# An antibody Fv against a dinitrogenase iron-molybdenum cofactor biosynthesis protein

Target, from Aminobacterium: MRIAAAVNEPSLTSSIAERFARAPYFVILDEEGTLLETIQNPLLEQGHGAGGAAARLLSKYNIDIVIVPHVGPNAENALKLAGIKYIKAEGLTLKEALIRVKELS

Starting Fv: VH: QVQLQQSGAELAKPGASVNLSCKASGYTSTSYLIHWVKQRPGQGLEWIGYIDMQFGIASYNQQFKDKATLTADKSSSTAYMQLSRLTYEDSSVYYCARYIYVLSRNGTITVVWGTGTTVTVSS VL: DVLMTQIPLSLPVSLGDQASISCRSSQNLDENDGYNYLEWYLQKPGQSPKLLIYKVSNRASGVPDRFSGSGSGTDFTLKISRVEAEDLGVYYCFQRLLGLATFGSGTKLEIK

Structure prediction before any mutation:
């Protein structure tokens, strides 16, 4: 299982970013919480449609589940088309969000 | 094969505390949740909460927040539940349970349950 | 927070009958944007509960195909197409809505 998360810092102690498409980093983890990849978000300066673009970016990484603070209609639709499930984790740490993934698995 | 071994029956007086244990065997990963469930004699199931075995972080049913304390020892693969300030209403069977994902691609799940620990509160 | 109501509380049947058990939640369980973690459990006398159905309609490993689950929103149903002796016991619905979990009140499936 490959888990992506929108985070403020590329570490397990990070908070979940306030906005999916504006997250400074995306991290990819396994279900054990091992950091597999770190992506410095290339979309920070993008205007409208950033949520869909972020979903499309993540589709290249074979993601099963993405941890986001919340999701708008465009991002939700793009994630569904990519076959990526999502979990809302606004206000959580990455550890707390990973527990939510285990809860729902 | 995953099994959950629960500690033996407890007899306690009102106002006391008891510690229940749930030891996982037959699997090497520590990245899972242990759920705890209460069942009073002749009554239905009540969800108490879960604990994450890797991070030691618990989540509680609000009704049990001041009654139960969940902890984990990942080195021994053992989850613990302390029940405090016991009353007669705490006399129950207490189960631990764990979800297991059987197939990753076409994913089916099952749940492994312990056999339960009976707690009896009497004067 | 989420209340789960089961109907009926007791369901007498003859072996071979179809059985139907309803579960109603006080909140819409589809609020996870299409992720619905409604489950059904069977507890036989003197045993621990056993998972039958997860995510509304998926059978757990080893569960016979005579068991089926359906529903959405607040209303969910478990059906047994042909009741066998091994199916007798108490059935519980269970919801796992993002850090909150609740069992239904239970339905006893028993012989007439």
């Amino acid at each position: 299982m490959r888990i992506a998360a929108a985070v403020n810092e590329p570490s397990l102690t990070s908070s979940i970013a306030e906005r999916f498409a504006r997250a400074p980093y995306f991290v990819i983890l396994d279900e054990e919480g091992t950091l597999l990849e770190t992506i410095q978000n290339p979309l920070l300066e993008q205007g409208h449609g950033a949520g869909g673009a972020a979903a499309r970016l993540l589709s290249k990484y074979n993601i099963d589940i993405v941890i986001v603070p919340h999701v708008g209609p465009n991002a939700e639709n793009a994630l569904k088309l990519a076959g990526i499930k999502y979990i809302k984790a606004e206000g959580l740490t990455l550890k707390e969000a990973l527990i939510r993934v285990k809860e729902l698995s | 094969q995953v099994q959950l071994q629960q500690s033996g029956a407890e007899l306690a007086k009102p106002g006391a505390s008891v510690n229940l244990s749930c030891k996982a065997s037959g699997y090497t990963s520590t990245s899972y949740l242990i759920h705890w469930v209460k069942q009073r004699p002749g009554q239905g199931l009540e969800w108490i909460g879960y604990i994450d075995m890797q991070f030691g972080i618990a989540s509680y049913n609000q009704q049990f927040k001041d009654k139960a304390t969940l902890t984990a020892d990942k080195s021994s693969s053992t989850a613990y539940m302390q029940l405090s300030r016991l009353t007669y209403e705490d006399s129950s069977v207490y189960y631990c349970a764990r979800y297991i994902y059987v197939l990753s691609r076409n994913g089916t799940i099952t749940v492994v349950w312990g056999t339960g620990t009976t707690v009896t509160v009497s004067s | 927070d989420v209340l789960m109501t089961q109907i009926p509380l007791s369901l007498p049947v003859s072996l071979g009958d179809q059985a139907s058990i309803s579960c109603r939640s006080s909140q819409n369980l589809d609020e996870n944007d299409g992720y619905n973690y409604l489950e059904w459990y069977l507890q036989k006398p003197g045993q621990s509960p056993k998972l039958l159905i997860y995510k509304v309609s998926n059978r757990a490993s080893g569960v016979p195909d005579r068991f089926s689950g359906s529903g959405s929103g607040t209303d969910f149903t478990l059906k047994i197409s042909r009741v066998e002796a091994e199916d007798l016991g108490v059935y519980y619905c269970f919801q796992r809505l993002l850090g909150l979990a609740t069992f239904g009140s239970g339905t006893k499936l028993e012989i007439k």

HC and LC mark the binder's heavy and light chains, each numbered sequentially. The site centres on the target's C-terminal helix, Lys95 to Leu104. The HC loops cover Ile99 and Lys102 on this helix and reach the target loop bearing Glu31 and Glu32. The LC loops meet the helix end and the target strand from Lys85 to Lys88.

All structures and outcomes here are predictions, untested by experiment.

## Trial 1: LC R96K + L97G

LC R96K + L97G ranks better than the start and becomes the current lead. In CDR-L3, Arg96 hydrogen-bonds to the backbone of target Glu103, while lysine reaches that of Ser105 too. LC Leu97 has no steady contact, whereas glycine grazes target Glu103 and Leu104, perhaps letting the loop settle closer. Neither change can be credited alone.

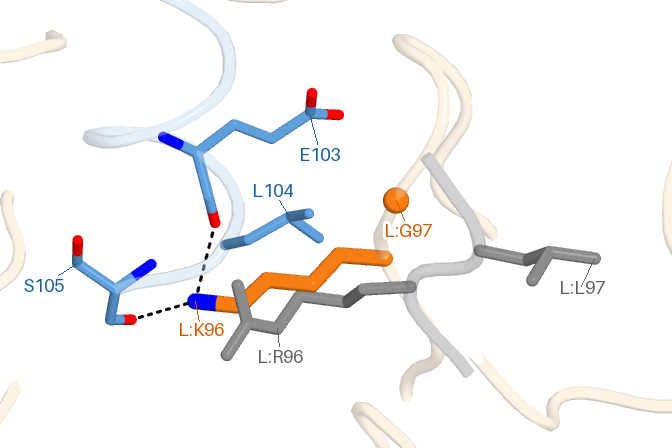
LC R96K + L97G beside target Glu103, Leu104 and Ser105, with old side chains gray, new ones orange and target residues blue. Dashes in these pictures mark polar contacts in a single prediction; the discussion ignores those that don't recur across predictions.

## Trial 2: LC D33N

With LC D33N the modelled interface improves, and the change is kept. LC Asp33, initially salt-bridged to target Lys88, only brushes Tyr86 in the current lead. Asparagine rests against target Ile87, suggesting that a neutral amide suits this strand better than an unpaired charge. Elsewhere, HC Tyr50 gains a hydrogen bond to target Glu103.

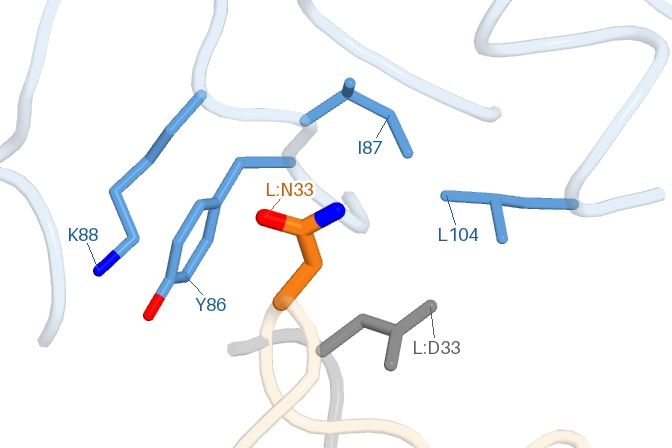
LC D33N with target Tyr86, Ile87 and Lys88.

## Trial 3: HC Q54F

HC Q54F ranks far worse. In CDR-H2, Gln54 hydrogen-bonds to target Lys102 and the Glu32 backbone. A phenyl ring can form neither bond, which may be why the variant cannot be placed reliably.

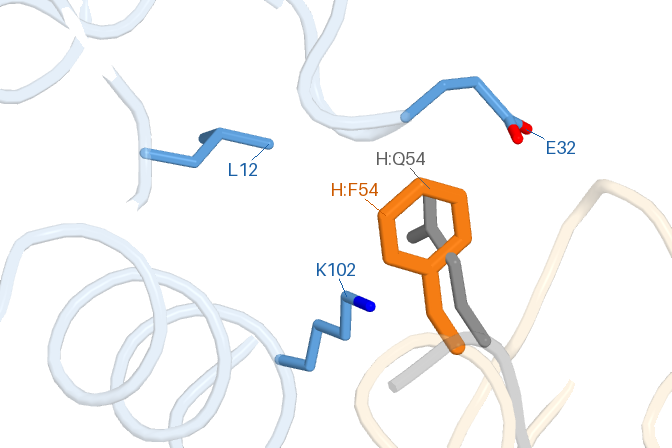
HC Q54F overlaid on the earlier pose, near target Glu32 and Lys102.

## Trial 4: HC S29L + D52I

HC S29L + D52I comes out far behind in the prediction. HC Ser29 hydrogen-bonds to target Glu32, and HC Asp52 lies against target Ile99 while forming a salt bridge with Lys102. Hydrocarbon side chains can supply neither polar interaction, and no dependable binding mode emerges.

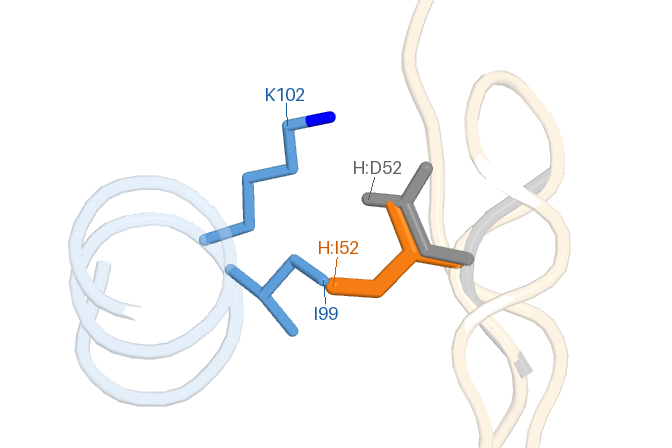
HC D52I on the earlier pose, beside target Ile99 and Lys102.

## Trial 5: LC Y37S + G97L

LC Y37S + G97L is predicted to be harmful. In CDR-L1, Tyr37 lies against target Leu104 and hydrogen-bonds to its backbone; serine, probably too short, does neither. Restoring LC Leu97 also gives up glycine's light contact with the helix end.

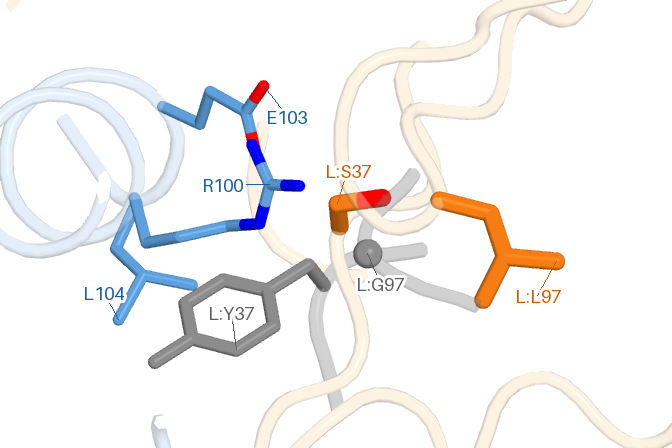
LC Y37S + G97L with target Arg100, Glu103 and Leu104.

## Trial 6: LC K55V + G97Y

The modelled interface deteriorates with LC K55V + G97Y. Valine removes a CDR-L2 positive charge from beside target Lys85, but neither new residue holds a target contact. Losing LC Gly97 may outweigh any relief from repulsion.

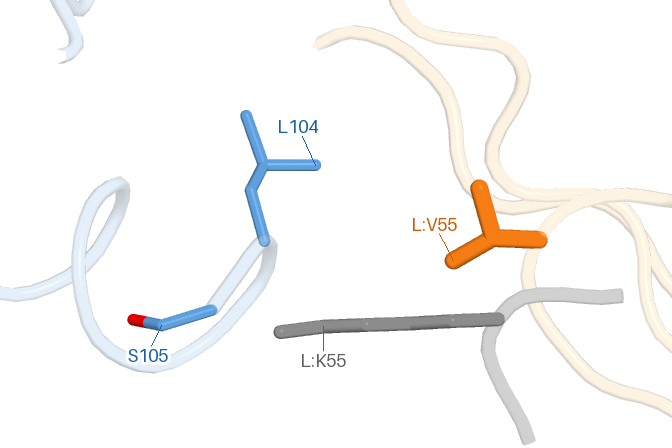
LC K55V with target Leu104 and Ser105.

## Trial 7: HC F55R + I57N

HC F55R + I57N ranks far below the current lead. HC Phe55 and Ile57 both cover target Lys95 and Ile99, and the ring also reaches Leu12. The variant's placement is uncertain, plausibly because polar groups suit this patch poorly and arginine brings a like charge toward target Lys95.

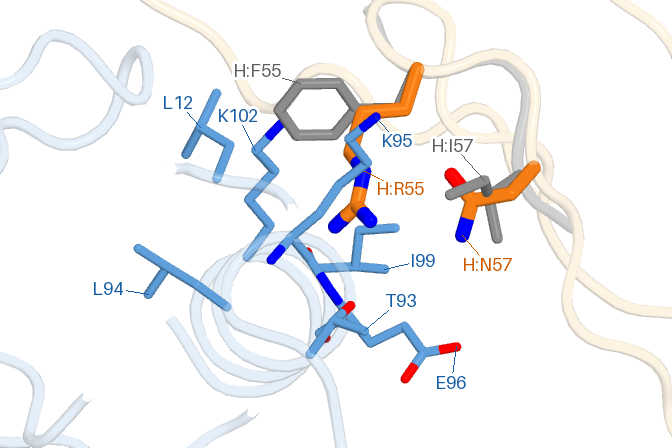
HC F55R + I57N on the earlier pose, near target Leu12, Lys95 and Ile99.

## Trial 8: LC K96R + G97V

LC K96R + G97V comes out behind in the prediction. Either basic residue at LC 96 bonds to the backbone of target Glu103. Valine, however, loses glycine's touch on the helix end, and HC Tyr101 loses its bond to the target Ser105 backbone. A branched residue may restrict the loop's shape.

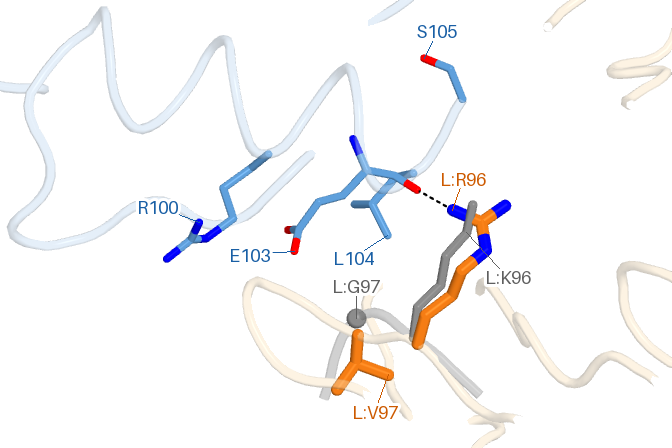
LC K96R + G97V beside target Glu103, Leu104 and Ser105.

## Trial 9: HC D52P + I109E

HC D52P + I109E is predicted to be very harmful, leaving no trustworthy pose. Proline cannot replace the salt bridge from HC Asp52 to target Lys102, and it constrains the backbone. HC Ile109 merely grazes target Ser105, so the aspartate seems the greater loss, though the pair does not prove it.

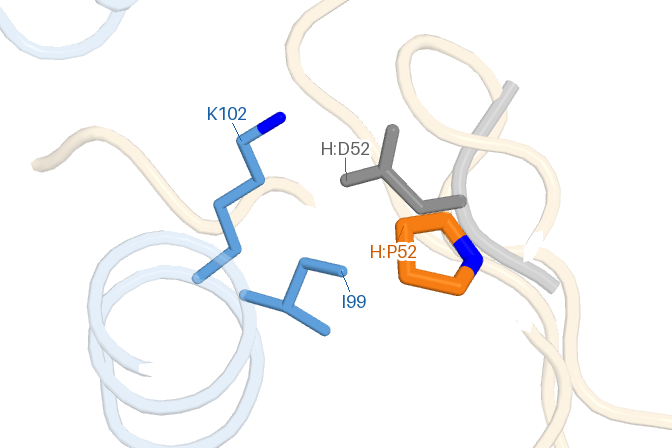
HC D52P on the earlier pose, with target Ile99 and Lys102.

## Trial 10: HC Q54L

Under HC Q54L the modelled interface deteriorates sharply. The glutamine's bonds to target Glu32 and Lys102 disappear, and the Fv adopts a different pose with leucine against target Arg100. Since leucine is close to glutamine in size, the missing amide is the likely problem both here and with phenylalanine.

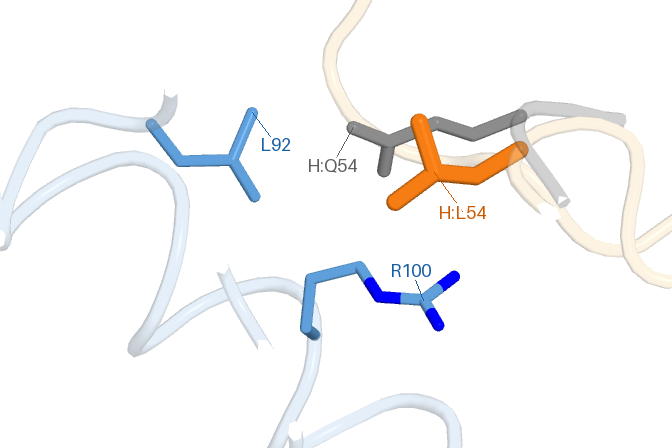
HC Q54L near target Leu92 and Arg100, with the old binder overlaid on the new pose.

## Trial 11: HC Y101V + LC K55R

HC Y101V + LC K55R ranks about the same and is not kept. In CDR-H3, valine gives up tyrosine's packing and backbone hydrogen bond at target Ser105, which LC Arg55 now brushes. LC Asn33 gains a bond to the target Tyr86 backbone. Either the tyrosine's contacts matter little or the gains offset them.

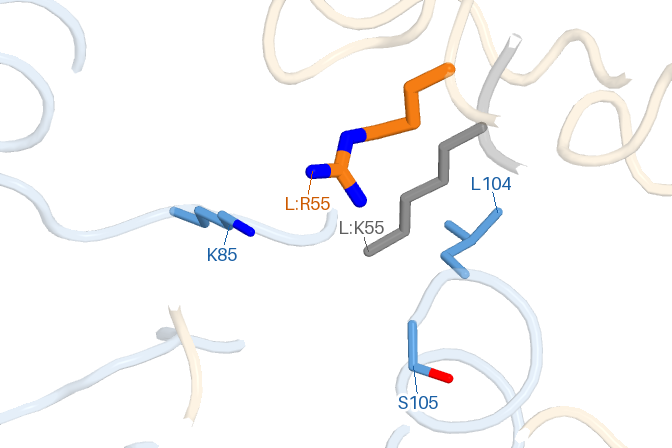
LC K55R with target Lys85, Leu104 and Ser105.

## Trial 12: HC Y50R + LC K96W

HC Y50R + LC K96W falls far behind in the prediction. HC Tyr50 lies across target Ile99 and Glu103, and LC Lys96 bonds to the latter's backbone. Losing the flat ring or crowding the helix end with tryptophan could be responsible, but the variant's geometry is too uncertain to tell.

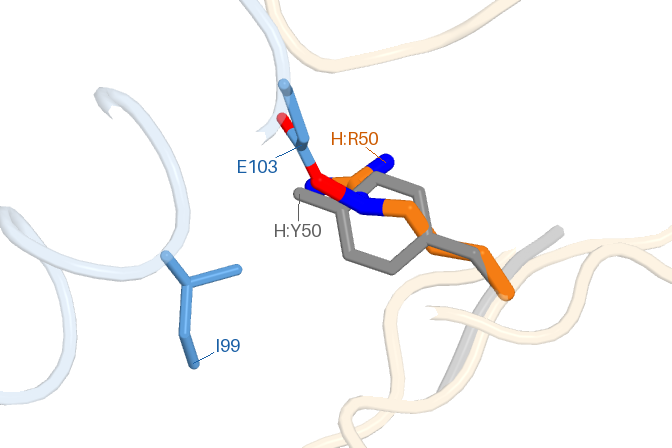
HC Y50R beside target Ile99 and Glu103.

## Trial 13: LC K55Y

LC K55Y is predicted to be harmless but no help, so the current lead stands. Tyrosine removes the like charge near target Lys85 and only skims that residue and Leu104. The repulsion therefore seems minor, and this tolerance points toward LC G97Y as the cost in trial 6.

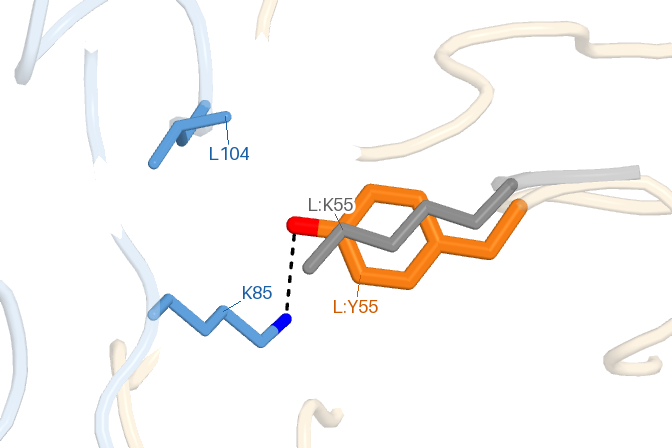
LC K55Y near target Lys85 and Leu104, with the old binder overlaid on the new pose.

## Trial 14: HC L33S + LC Y37W

HC L33S + LC Y37W ranks worse. Tryptophan preserves both of tyrosine's contacts with target Leu104. In CDR-H1, serine trades leucine's packing against target Lys102 and Glu103 for a hydrogen bond to the glutamate, which also gains a bond from HC His35 and loses one from HC Tyr50. New polar contacts may not repay the lost nonpolar cover, though tryptophan's bulk could also contribute.

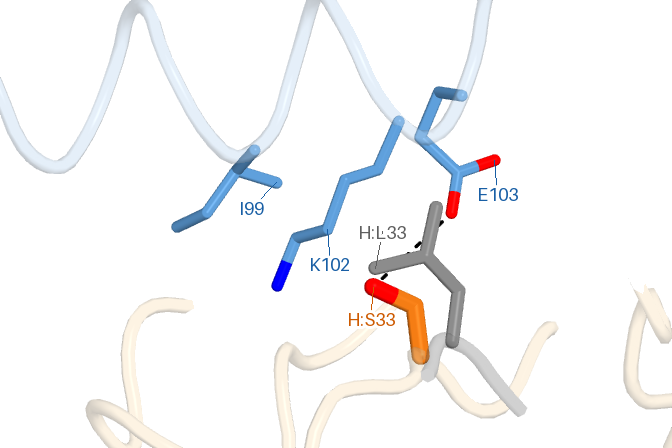
HC L33S with target Ile99, Lys102 and Glu103.

## Trial 15: HC S31H + F55M

With HC S31H + F55M the design ranks far worse and has no reliable placement. HC Ser31 bonds to target Lys102 and the Glu31 backbone, in a space that histidine may overfill. Methionine keeps HC 55 hydrophobic but lacks the ring that covers target Lys95 and Ile99.

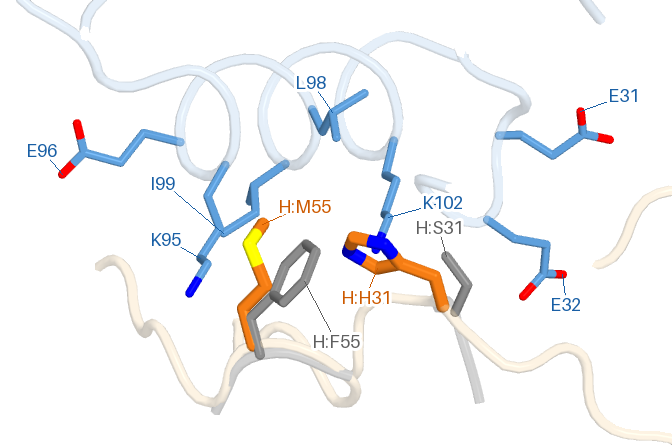
HC S31H + F55M on the earlier pose, near target Glu31, Lys95, Ile99 and Lys102.

## Trial 16: HC Y50F + LC Y37R

HC Y50F + LC Y37R comes out ahead in the prediction and becomes the current lead. Phenylalanine retains the packing against target Ile99 and Glu103 without the hydroxyl's hydrogen bond, and arginine keeps both contacts with target Leu104. LC Tyr35 gains a bond to the target Tyr86 backbone, while LC Gly97 takes over from LC Lys96 in bonding to target Glu103. The changed residues add no contacts themselves, so the benefit may be indirect.

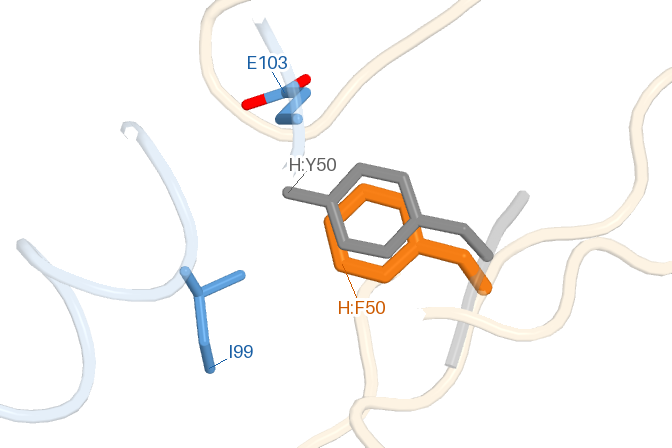
HC Y50F beside target Ile99 and Glu103.

## Trial 17: LC G97H + L98T

LC G97H + L98T makes the modelled interface deteriorate. Both original residues hydrogen-bond through their backbones to target Glu103. Those bonds vanish, leaving histidine grazing the helix end and threonine against target Arg100. The new side chains probably alter how the loop presents its backbone.

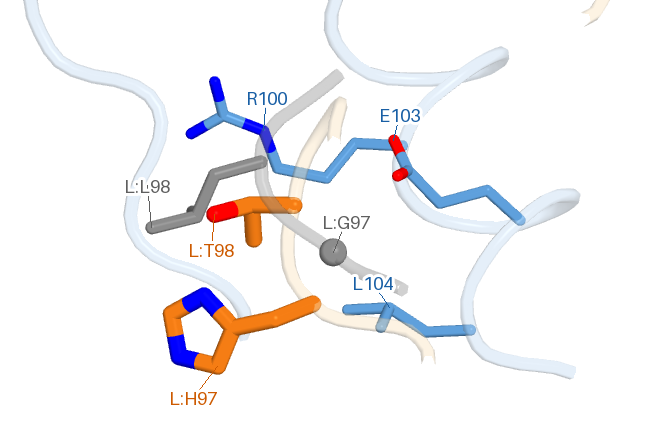
LC G97H + L98T with target Arg100, Glu103 and Leu104.

## The design with HC Y50F and LC D33N + Y37R + R96K + L97G

The best design comes from trial 16, retains the changes of trials 1 and 2, and ranks far better than the start, with a confidently predicted interface.

Final Fv: VH: QVQLQQSGAELAKPGASVNLSCKASGYTSTSYLIHWVKQRPGQGLEWIGFIDMQFGIASYNQQFKDKATLTADKSSSTAYMQLSRLTYEDSSVYYCARYIYVLSRNGTITVVWGTGTTVTVSS VL: DVLMTQIPLSLPVSLGDQASISCRSSQNLDENNGYNRLEWYLQKPGQSPKLLIYKVSNRASGVPDRFSGSGSGTDFTLKISRVEAEDLGVYYCFQKGLGLATFGSGTKLEIK

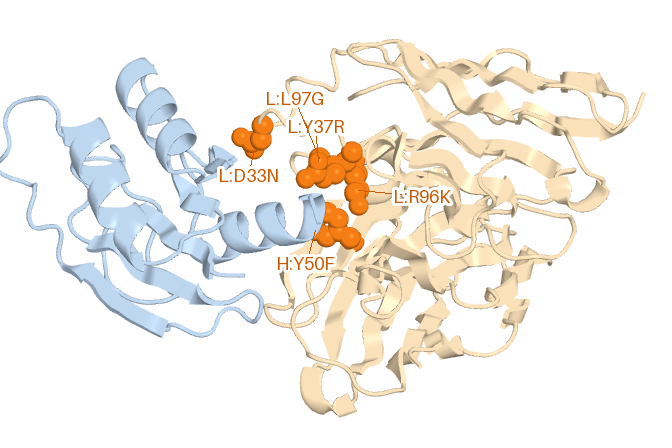
The final complex, target pale blue and binder pale orange, with side chains that differ from the start as orange spheres.

## What this target wants

Around target Lys102 and the Glu31–Glu32 loop, the predictions favor a small hydroxyl at HC 31, a carboxylate at HC 52 and an amide at HC 54. Along the helix they favor nonpolar cover from HC Leu33, Phe50, Phe55 and Ile57. Of these positions, only HC 54 is tested alone.

At the helix end, they favor lysine at LC 96, glycine at LC 97 and a CDR-L3 backbone that bonds to target Glu103. LC 37 appears to need a long hydrogen-bond donor that reaches target Leu104, and LC 33 does better with a neutral amide beside the strand. LC 55 and HC 101 seem more tolerant.

The changes to avoid, by these predictions, are hydrophobic replacements for the polar partners of target Lys102, polar replacements over Ile99, and added bulk at LC 97.